# Substitutions in a minibinder against UPF0102 protein G01um101430_65

The target was the bacterial UPF0102 protein G01um101430_65.

Target sequence: MQGKQLGSFGEKIAENFLKKRGYKILDRNYYSKFAAGPLRGEVDIVAKRDNVISFIEVKTLLSQEAFLPEDKVDWKKQRKLVRTAESWLMKNRIPLESPWQIDVVAIITDFSRKSAKIRHFKNAIC

Starting minibinder: EELEEILAKLSPANRRRLRRIIAEYGGDLFGAFFIGGTLVVFVADDDDDDDDDDDDEYTIRLVASLPRAQ

Predicted structure:
């Protein structure tokens, strides 16, 4: 119960943060139909600001965990995110050459201090 | 997200408490979210509303926890 509830909580925080920063939320928890099973790609939030579509991966961490914005992510994971983003664009009839990017929003929770830090890493996967 | 939806799920006592919190914190209110039936309310604790493309850091702080049973 704890892990899934924490992830959903982090996504709600990320959404509110993005809205306060002027983003328009276009979609949530999008899955590509091209991949099936446990290797299916997911994009947590699709949002738009300044005519750029951002595909947002939300990471919820405890304050004791380090988060590296440029960790060496397995190329298969990066490829899955890109394919999922392209799937969303095609589904919505948006040209793939339109401006879009993949961001990470990290929610770093500190239960003992009853606080959370929110960090937004724009264009985190090229 | 919607205030009316949140209020509908709260006891009369907790509605009064939430309305006081909203009045007290006003524009600093970040949001309110249910965790397992308990409403948790956060405020922004950040004077950096800078929206440039730099690394954004934003802190929120829990100011209330309103259990369903109250």

Nothing was measured: all structures and binding outcomes here are computed predictions.

## 1. I60L

Binder Ile60, in the third strand, packed against target Ile13, Ala116 and Ile118 and paired its backbone with Ala116. The I60L variant was compared with the starting design, and its predicted binding was better.

Leu60 kept these contacts except Ile13. Elsewhere, binder Ile35, Phe42 and Leu62 reached target Leu6, Ala116 and Phe111, respectively. Moving the side chain's branch point may have let the neighboring hydrophobic residues settle more closely. I60L was carried forward.

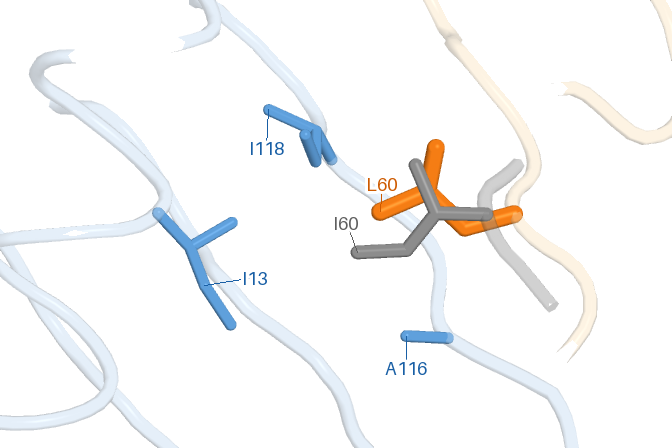
Binder I60L beside target Ile13, Ala116 and Ile118, with the old side chain gray, the new one orange and target residues blue. Each close-up shows one of several predicted models, with close polar atoms joined by dashes; a bond that most other predictions lack is treated as absent in the text.

## 2. L62T

Further along that strand, binder Leu62 lay against target Phe111 and Lys114 and shared a backbone hydrogen bond with Lys114. In silico, L62T lowered affinity sharply relative to the best design so far.

No reliable pose emerged. Threonine is shorter and more polar than leucine, and probably covered this nonpolar surface poorly.

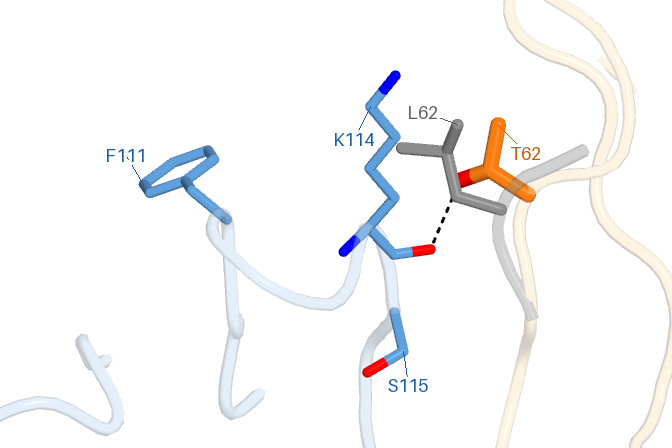
L62T near target Phe111, Lys114 and Ser115.

## 3. F30Y/F33Y

In the binder's first strand, Phe30 touched target Ile13, Asn16, Phe17, Lys20 and Ile118, while Phe33 touched Phe9, Lys12, Ile13 and Asn16. F30Y/F33Y was classed as affinity-reducing in the prediction and was dropped.

Binder Tyr30 hydrogen-bonded to the target backbone at Ile13 and Phe17 but stopped packing on Phe17 and Ile118. Tyr33 traded packing on target Asn16 for a hydrogen bond. The new bonds may not have repaid the cost of taking hydroxyl groups out of water, though neither substitution was tested alone.

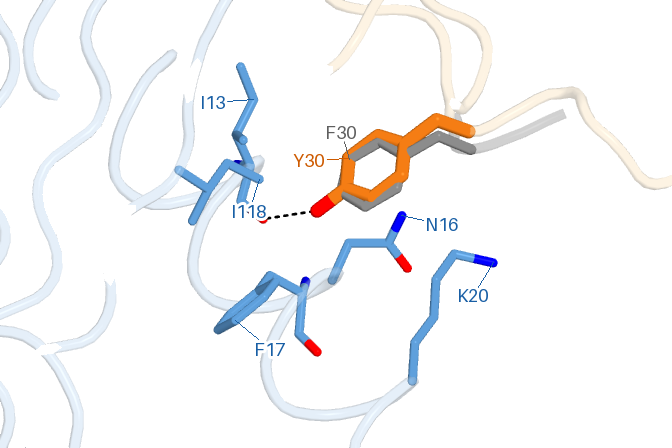
F30Y among target Ile13, Asn16, Phe17, Lys20 and Ile118.

## 4. L18F/F33G/I35L/Y58Q

Binder Leu18, in the second helix, had no lasting target contact. Phe33 covered the target helix around Phe9 and Ile13, Ile35 met target Met1, Leu6 and Phe9, and Tyr58 rested on target Phe17 and Ile118. Against the best design so far, this variant's modelled binding was worse.

Phe18 still made no stable contact, Gly33 only grazed target Phe9, and Leu35 touched target Leu6 and Phe111. Gln58 kept tyrosine's contacts and added a hydrogen bond to target Arg21. Losing the ring at binder position 33 was a plausible, but not isolated, cause.

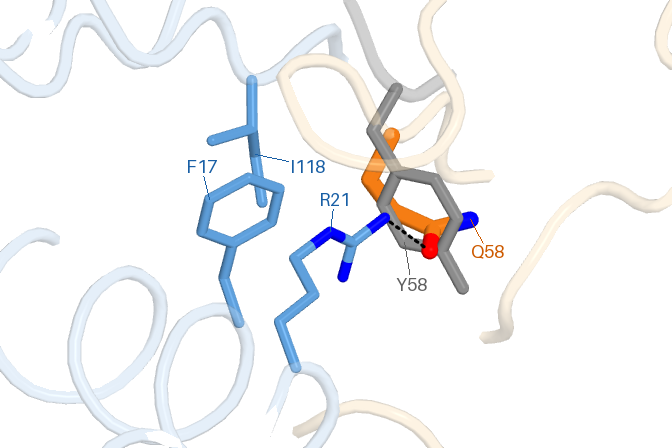
Y58Q with target Phe17, Arg21 and Ile118.

## 5. L60Q

Binder Leu60 packed against target Ala116 and Ile118 where the two proteins' strands paired. The calculation indicated that L60Q should lower affinity greatly.

The complex could not be modelled with confidence. Glutamine is close to leucine in size, so the likelier problem was a polar amide among nonpolar side chains.

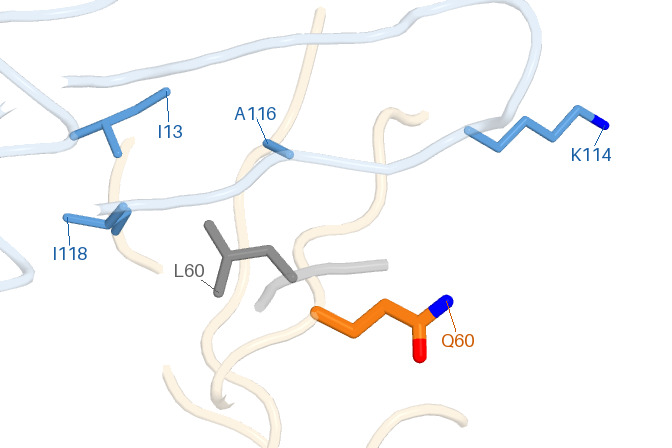
L60Q overlaid on the earlier pose, near target Ile13, Lys114, Ala116 and Ile118.

## 6. L29Q/D55K

Both binder residues sat in loops: Leu29 brushed target Lys20, and Asp55 made a backbone hydrogen bond with target His120. The prediction classed L29Q/D55K as strongly affinity-reducing.

There was no dependable pose to inspect. Lys55 may have been repelled by nearby target Arg119 and Lys122, but an effect of L29Q could not be excluded.

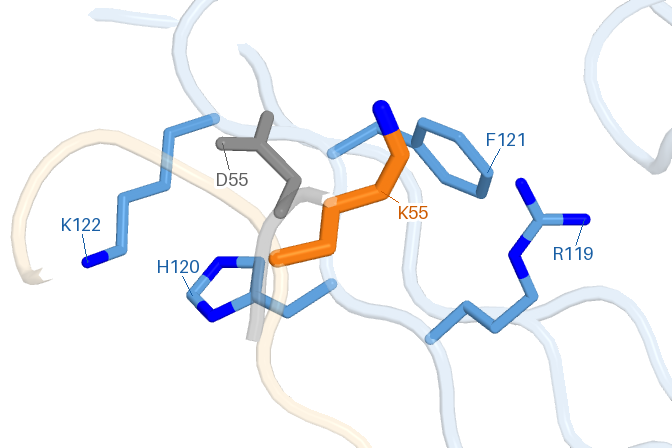
D55K superimposed on the earlier pose, with target Arg119, His120, Phe121 and Lys122.

## 7. D48Y/D55W/D56R/L60H

In the binder's acidic loop, Asp48 had no persistent target partner, Asp55 bonded to the backbone of target His120, and Asp56 formed a salt bridge with target Arg21. Binder Leu60 lay on target Ala116 and Ile118. The variant's computed binding was judged far worse than that of the best design so far.

Its placement was uncertain. Removing negative charge beside a basic surface and putting polar histidine in a hydrophobic site could both have contributed.

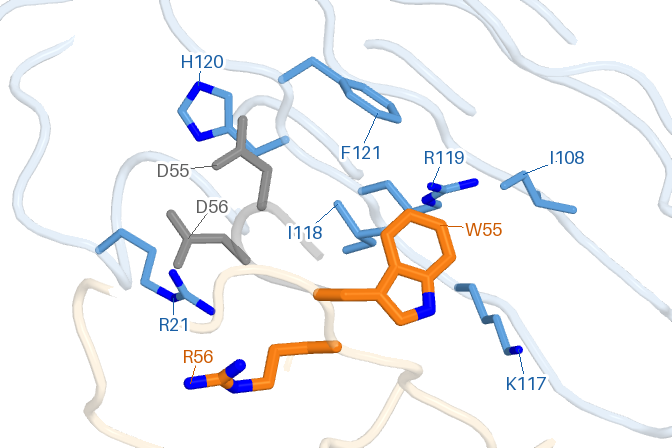
D55W and D56R placed on the earlier pose, near target Arg21, Lys117, Arg119 and His120.

## 8. D55E/Y58Q

Binder Asp55 met target His120 through the backbone. Tyr58, in the third strand, packed on target Phe17 and Ile118 and paired with the Ile118 backbone. In silico, D55E/Y58Q raised affinity, and it became the best design so far.

Glu55 exchanged the His120 bond for salt bridges to target Arg49 and Lys122 and a backbone hydrogen bond to Arg21. Gln58 retained tyrosine's contacts and also bonded to Arg21. Binder Glu57 gained a backbone bond to Arg21 while losing its salt bridge to target Lys117. A longer acid and an amide plausibly suited this basic patch, although their shares of the gain were not separated.

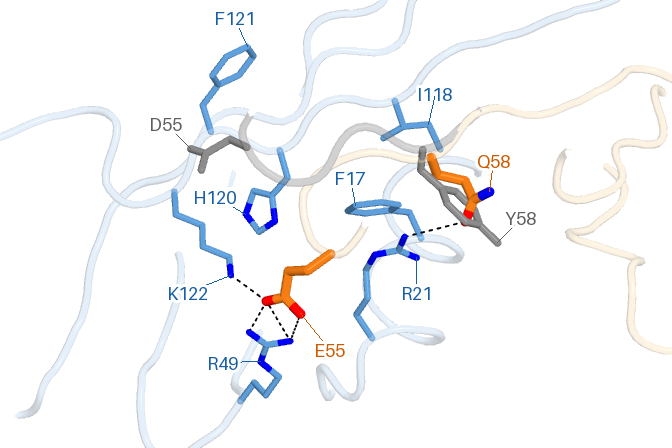
D55E and Y58Q with target Phe17, Arg21, Arg49, Ile118 and Lys122.

## 9. F33K/D54T/Q58L/R61T

Binder Phe33 covered target Phe9, Lys12, Ile13 and Asn16. Binder Asp54, through its backbone, and Gln58 both hydrogen-bonded to target Arg21, while Arg61 skimmed target Lys114. This combination was predicted to be strongly affinity-reducing.

The pose shifted. Lys33 touched target Thr60 instead, and binder Ile35 and Phe42 both lost target Phe9. Leu58 gave up the Arg21 bond, Thr54 kept its own, and Thr61 remained marginal. Disrupted packing around Phe9 probably accounted for part of the decline.

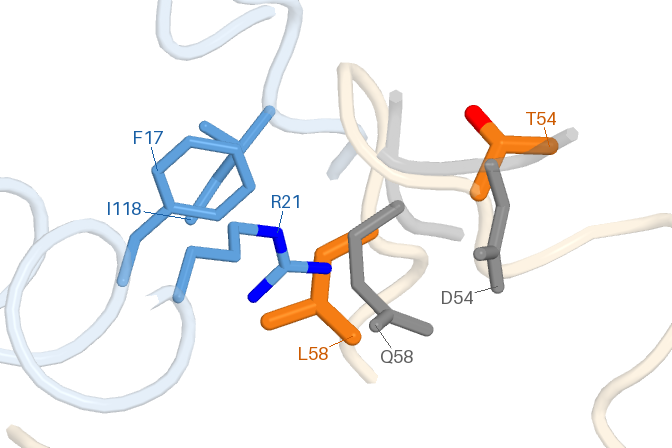
D54T and Q58L near target Phe17, Arg21 and Ile118.

## 10. D56N/E57T

Binder Asp56 and Glu57 formed salt bridges with target Lys122 and Arg119, respectively, and backbone bonds with His120 and Arg21. The variant's predicted binding was about equal to that of the best design so far, which was retained.

Both backbone bonds survived. Asn56 hydrogen-bonded to target Lys122, and Thr57 leaned on target Lys117. These contacts may have offset the lost salt bridges, which often contribute little when exposed to water.

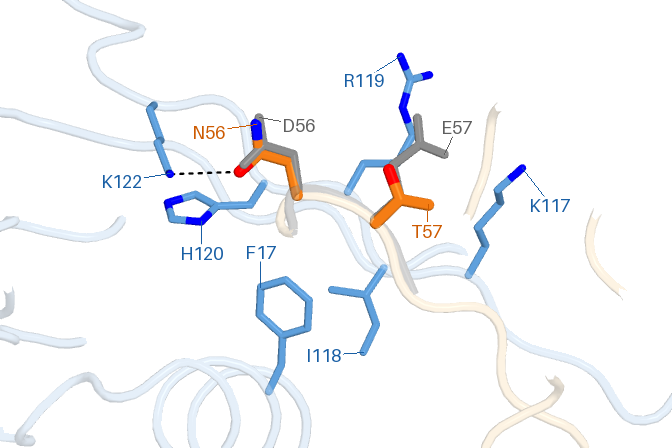
D56N and E57T beside target Lys117, Arg119, His120 and Lys122.

## 11. I35V/F42H

Binder Ile35 touched target Leu6, Phe9 and Phe111, and Phe42, in the second strand, touched target Phe9 and Ala116. According to the model, I35V/F42H should weaken binding severely.

Each new side chain reached only Phe9, and binder Leu62 lost target Phe111. A smaller residue paired with a more polar one probably left this hydrophobic patch underfilled.

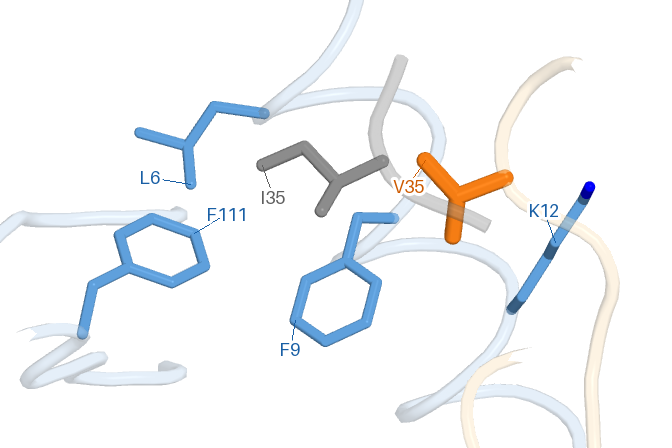
I35V near target Leu6, Phe9, Lys12 and Phe111.

## 12. D56N

Binder Asp56 joined the backbone of target His120 and paired its charge with target Lys122. On its own, D56N was classed as affinity-neutral in the prediction and was not kept.

Asn56 preserved the backbone bond, packed on His120 and hydrogen-bonded to Lys122. A neutral polar group apparently served about as well as the acid.

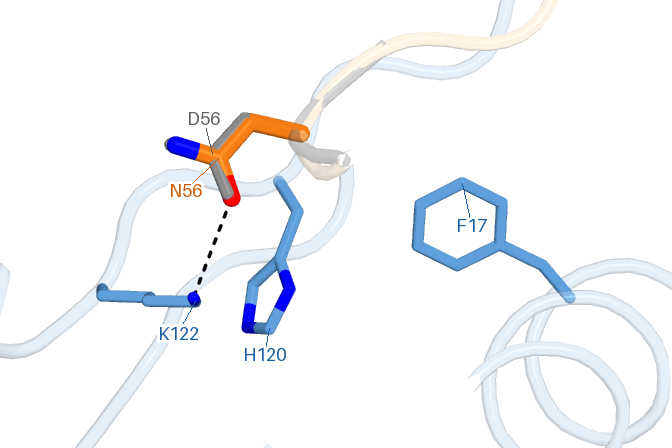
D56N with target Phe17, His120 and Lys122.

## 13. F33G/V40L/D56N/E57G

Binder Phe33 lay along the target helix from Phe9 to Asn16, and Val40, in the second strand, touched target Phe111. Asp56 and Glu57 held salt bridges to target Lys122 and Arg119. Compared with the best design so far, modelled binding was much worse.

Gly33 and Leu40 made only glancing contact with target Phe9. Asn56 and Gly57 kept their backbone bonds without the salt bridges. Since D56N alone had been neutral, the missing ring and the flexibility of glycines in strands were likelier causes.

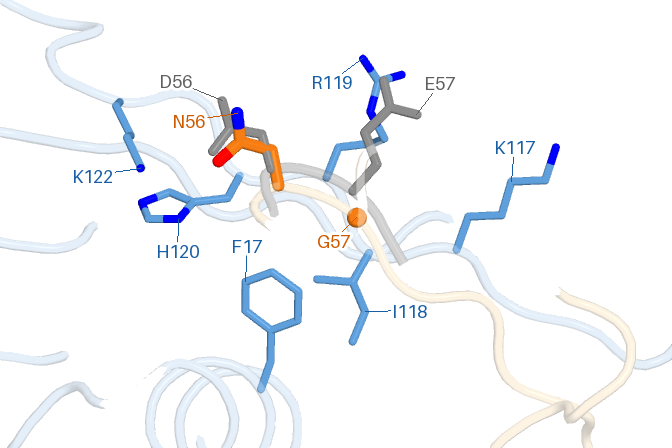
D56N and E57G near target Lys117, Arg119, His120 and Lys122.

## 14. E57T

Binder Glu57 formed a salt bridge with target Arg119 and a backbone hydrogen bond to target Arg21. In silico, E57T left affinity essentially unchanged, so the best design so far stood.

Thr57 kept the Arg21 bond and packed against target Lys117. The salt bridge seemed replaceable, perhaps because threonine also sits well in strands.

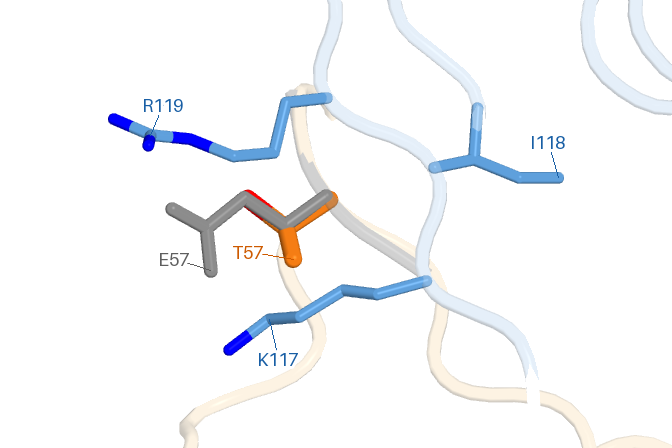
E57T beside target Lys117, Ile118 and Arg119.

## 15. F42W

Binder Phe42 packed on target Phe9 and Ala116. F42W was predicted to be affinity-reducing and was set aside.

Trp42 added contacts with target Phe111 and Ser115, and binder Val40 reached target Phe9, but binder Leu62 lost Phe111. The contacts did not clearly explain the decline. The larger ring may have fitted imperfectly beside binder Ile35 and Val40.

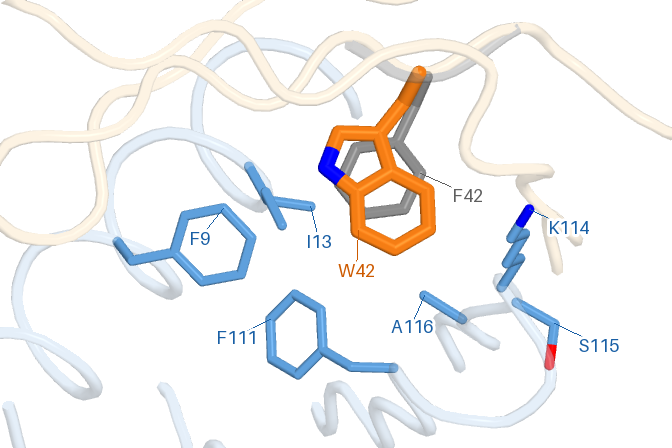
F42W among target Phe9, Phe111, Ser115 and Ala116.

## 16. F33Q/L62Y

Binder Phe33 packed on target Phe9, Lys12, Ile13 and Asn16, and Leu62 on target Phe111 and Lys114. The variant's computed binding fell far below that of the best design so far.

Gln33 only brushed target Phe9, Gly10, Ile13, Thr60 and Ile107. Tyr62 held on to target Lys114 but lost Phe111. As in other variants lacking Phe33, poorer coverage of the target helix was a likely contributor, though L62Y may have added to the loss.

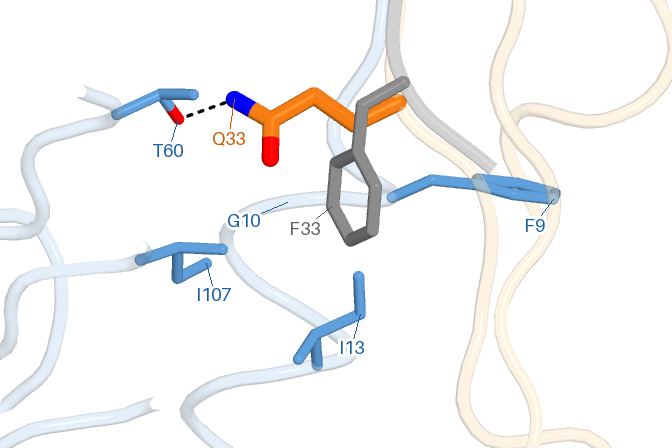
F33Q, with the earlier binder overlaid on the new pose, near target Phe9, Gly10, Ile13, Thr60 and Ile107.

## 17. I35L/V40L/F42W/E57T

Binder Ile35 touched target Leu6, Phe9 and Phe111, Val40 touched Phe111, and Phe42 touched Phe9 and Ala116. Binder Glu57 was salt-bridged to target Arg119. In silico, I35L/V40L/F42W/E57T raised affinity, and all of its substitutions were kept.

Leu35 met target Met1, Gln5, Phe9 and Phe111, Leu40 spanned Phe9 and Phe111, and Trp42 covered Phe9, Phe111, Ser115 and Ala116. Thr57 retained the backbone bond to target Arg21, while binder Leu62 again lost Phe111. Alone, F42W had been unfavorable and E57T neutral, which suggested that the leucines improved the packing, possibly by accommodating the tryptophan. Each leucine had previously appeared only alongside F33G, which may have masked any benefit.

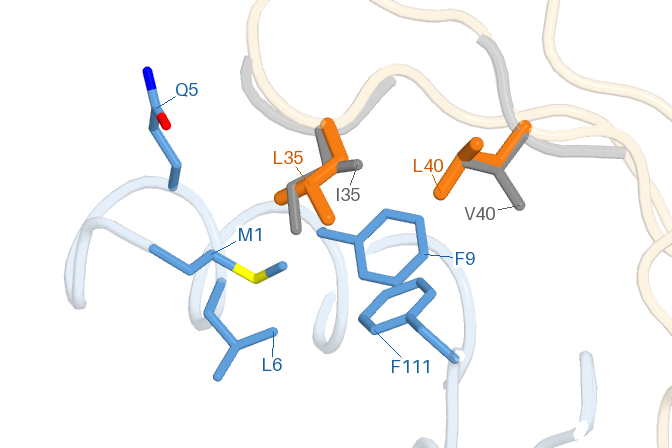
I35L and V40L with target Met1, Gln5, Leu6, Phe9 and Phe111.

## What the predictions favor

The best design overall carried I35L/V40L/F42W/D55E/E57T/Y58Q/I60L. Its interface was modelled with confidence, and it was predicted to bind far better than the starting design.

Final sequence: EELEEILAKLSPANRRRLRRIIAEYGGDLFGAFFLGGTLLVWVADDDDDDDDDDEDTQTLRLVASLPRAQ

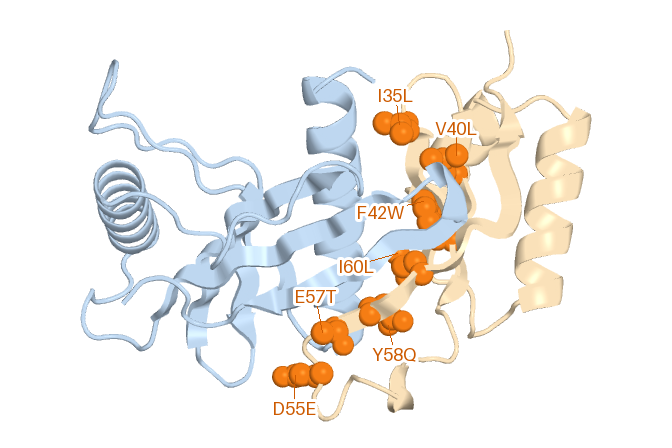
The final complex, with the target pale blue, the binder pale orange and side chains that differ from the start as orange spheres.

The predictions favored a hydrophobic binder sheet against the target's helix and edge strand. Binder Phe30 and Phe33 covered the helix around target Ile13, while Leu35, Leu40 and Trp42 gathered around target Phe9 and Phe111. Binder Gln58, Leu60 and Leu62 paired their backbones with target Ile118, Ala116 and Lys114, with leucine preferred at both 60 and 62.

Beside this core, target Arg21, Arg49 and Lys122 favored acidic or hydrogen-bonding partners, supplied by binder Glu55 and Gln58 together. Binder position 56 accepted aspartate or asparagine, and 57 glutamate or threonine.

The changes to avoid, by these predictions, were polar side chains at binder positions 60 and 62 and tryptophan at 42 without changes to its neighbors. Replacing Phe30 or Phe33, combining Val35 with His42, and adding positive charge to the acidic loop also accompanied weaker predicted binding, although that evidence came only from combined substitutions.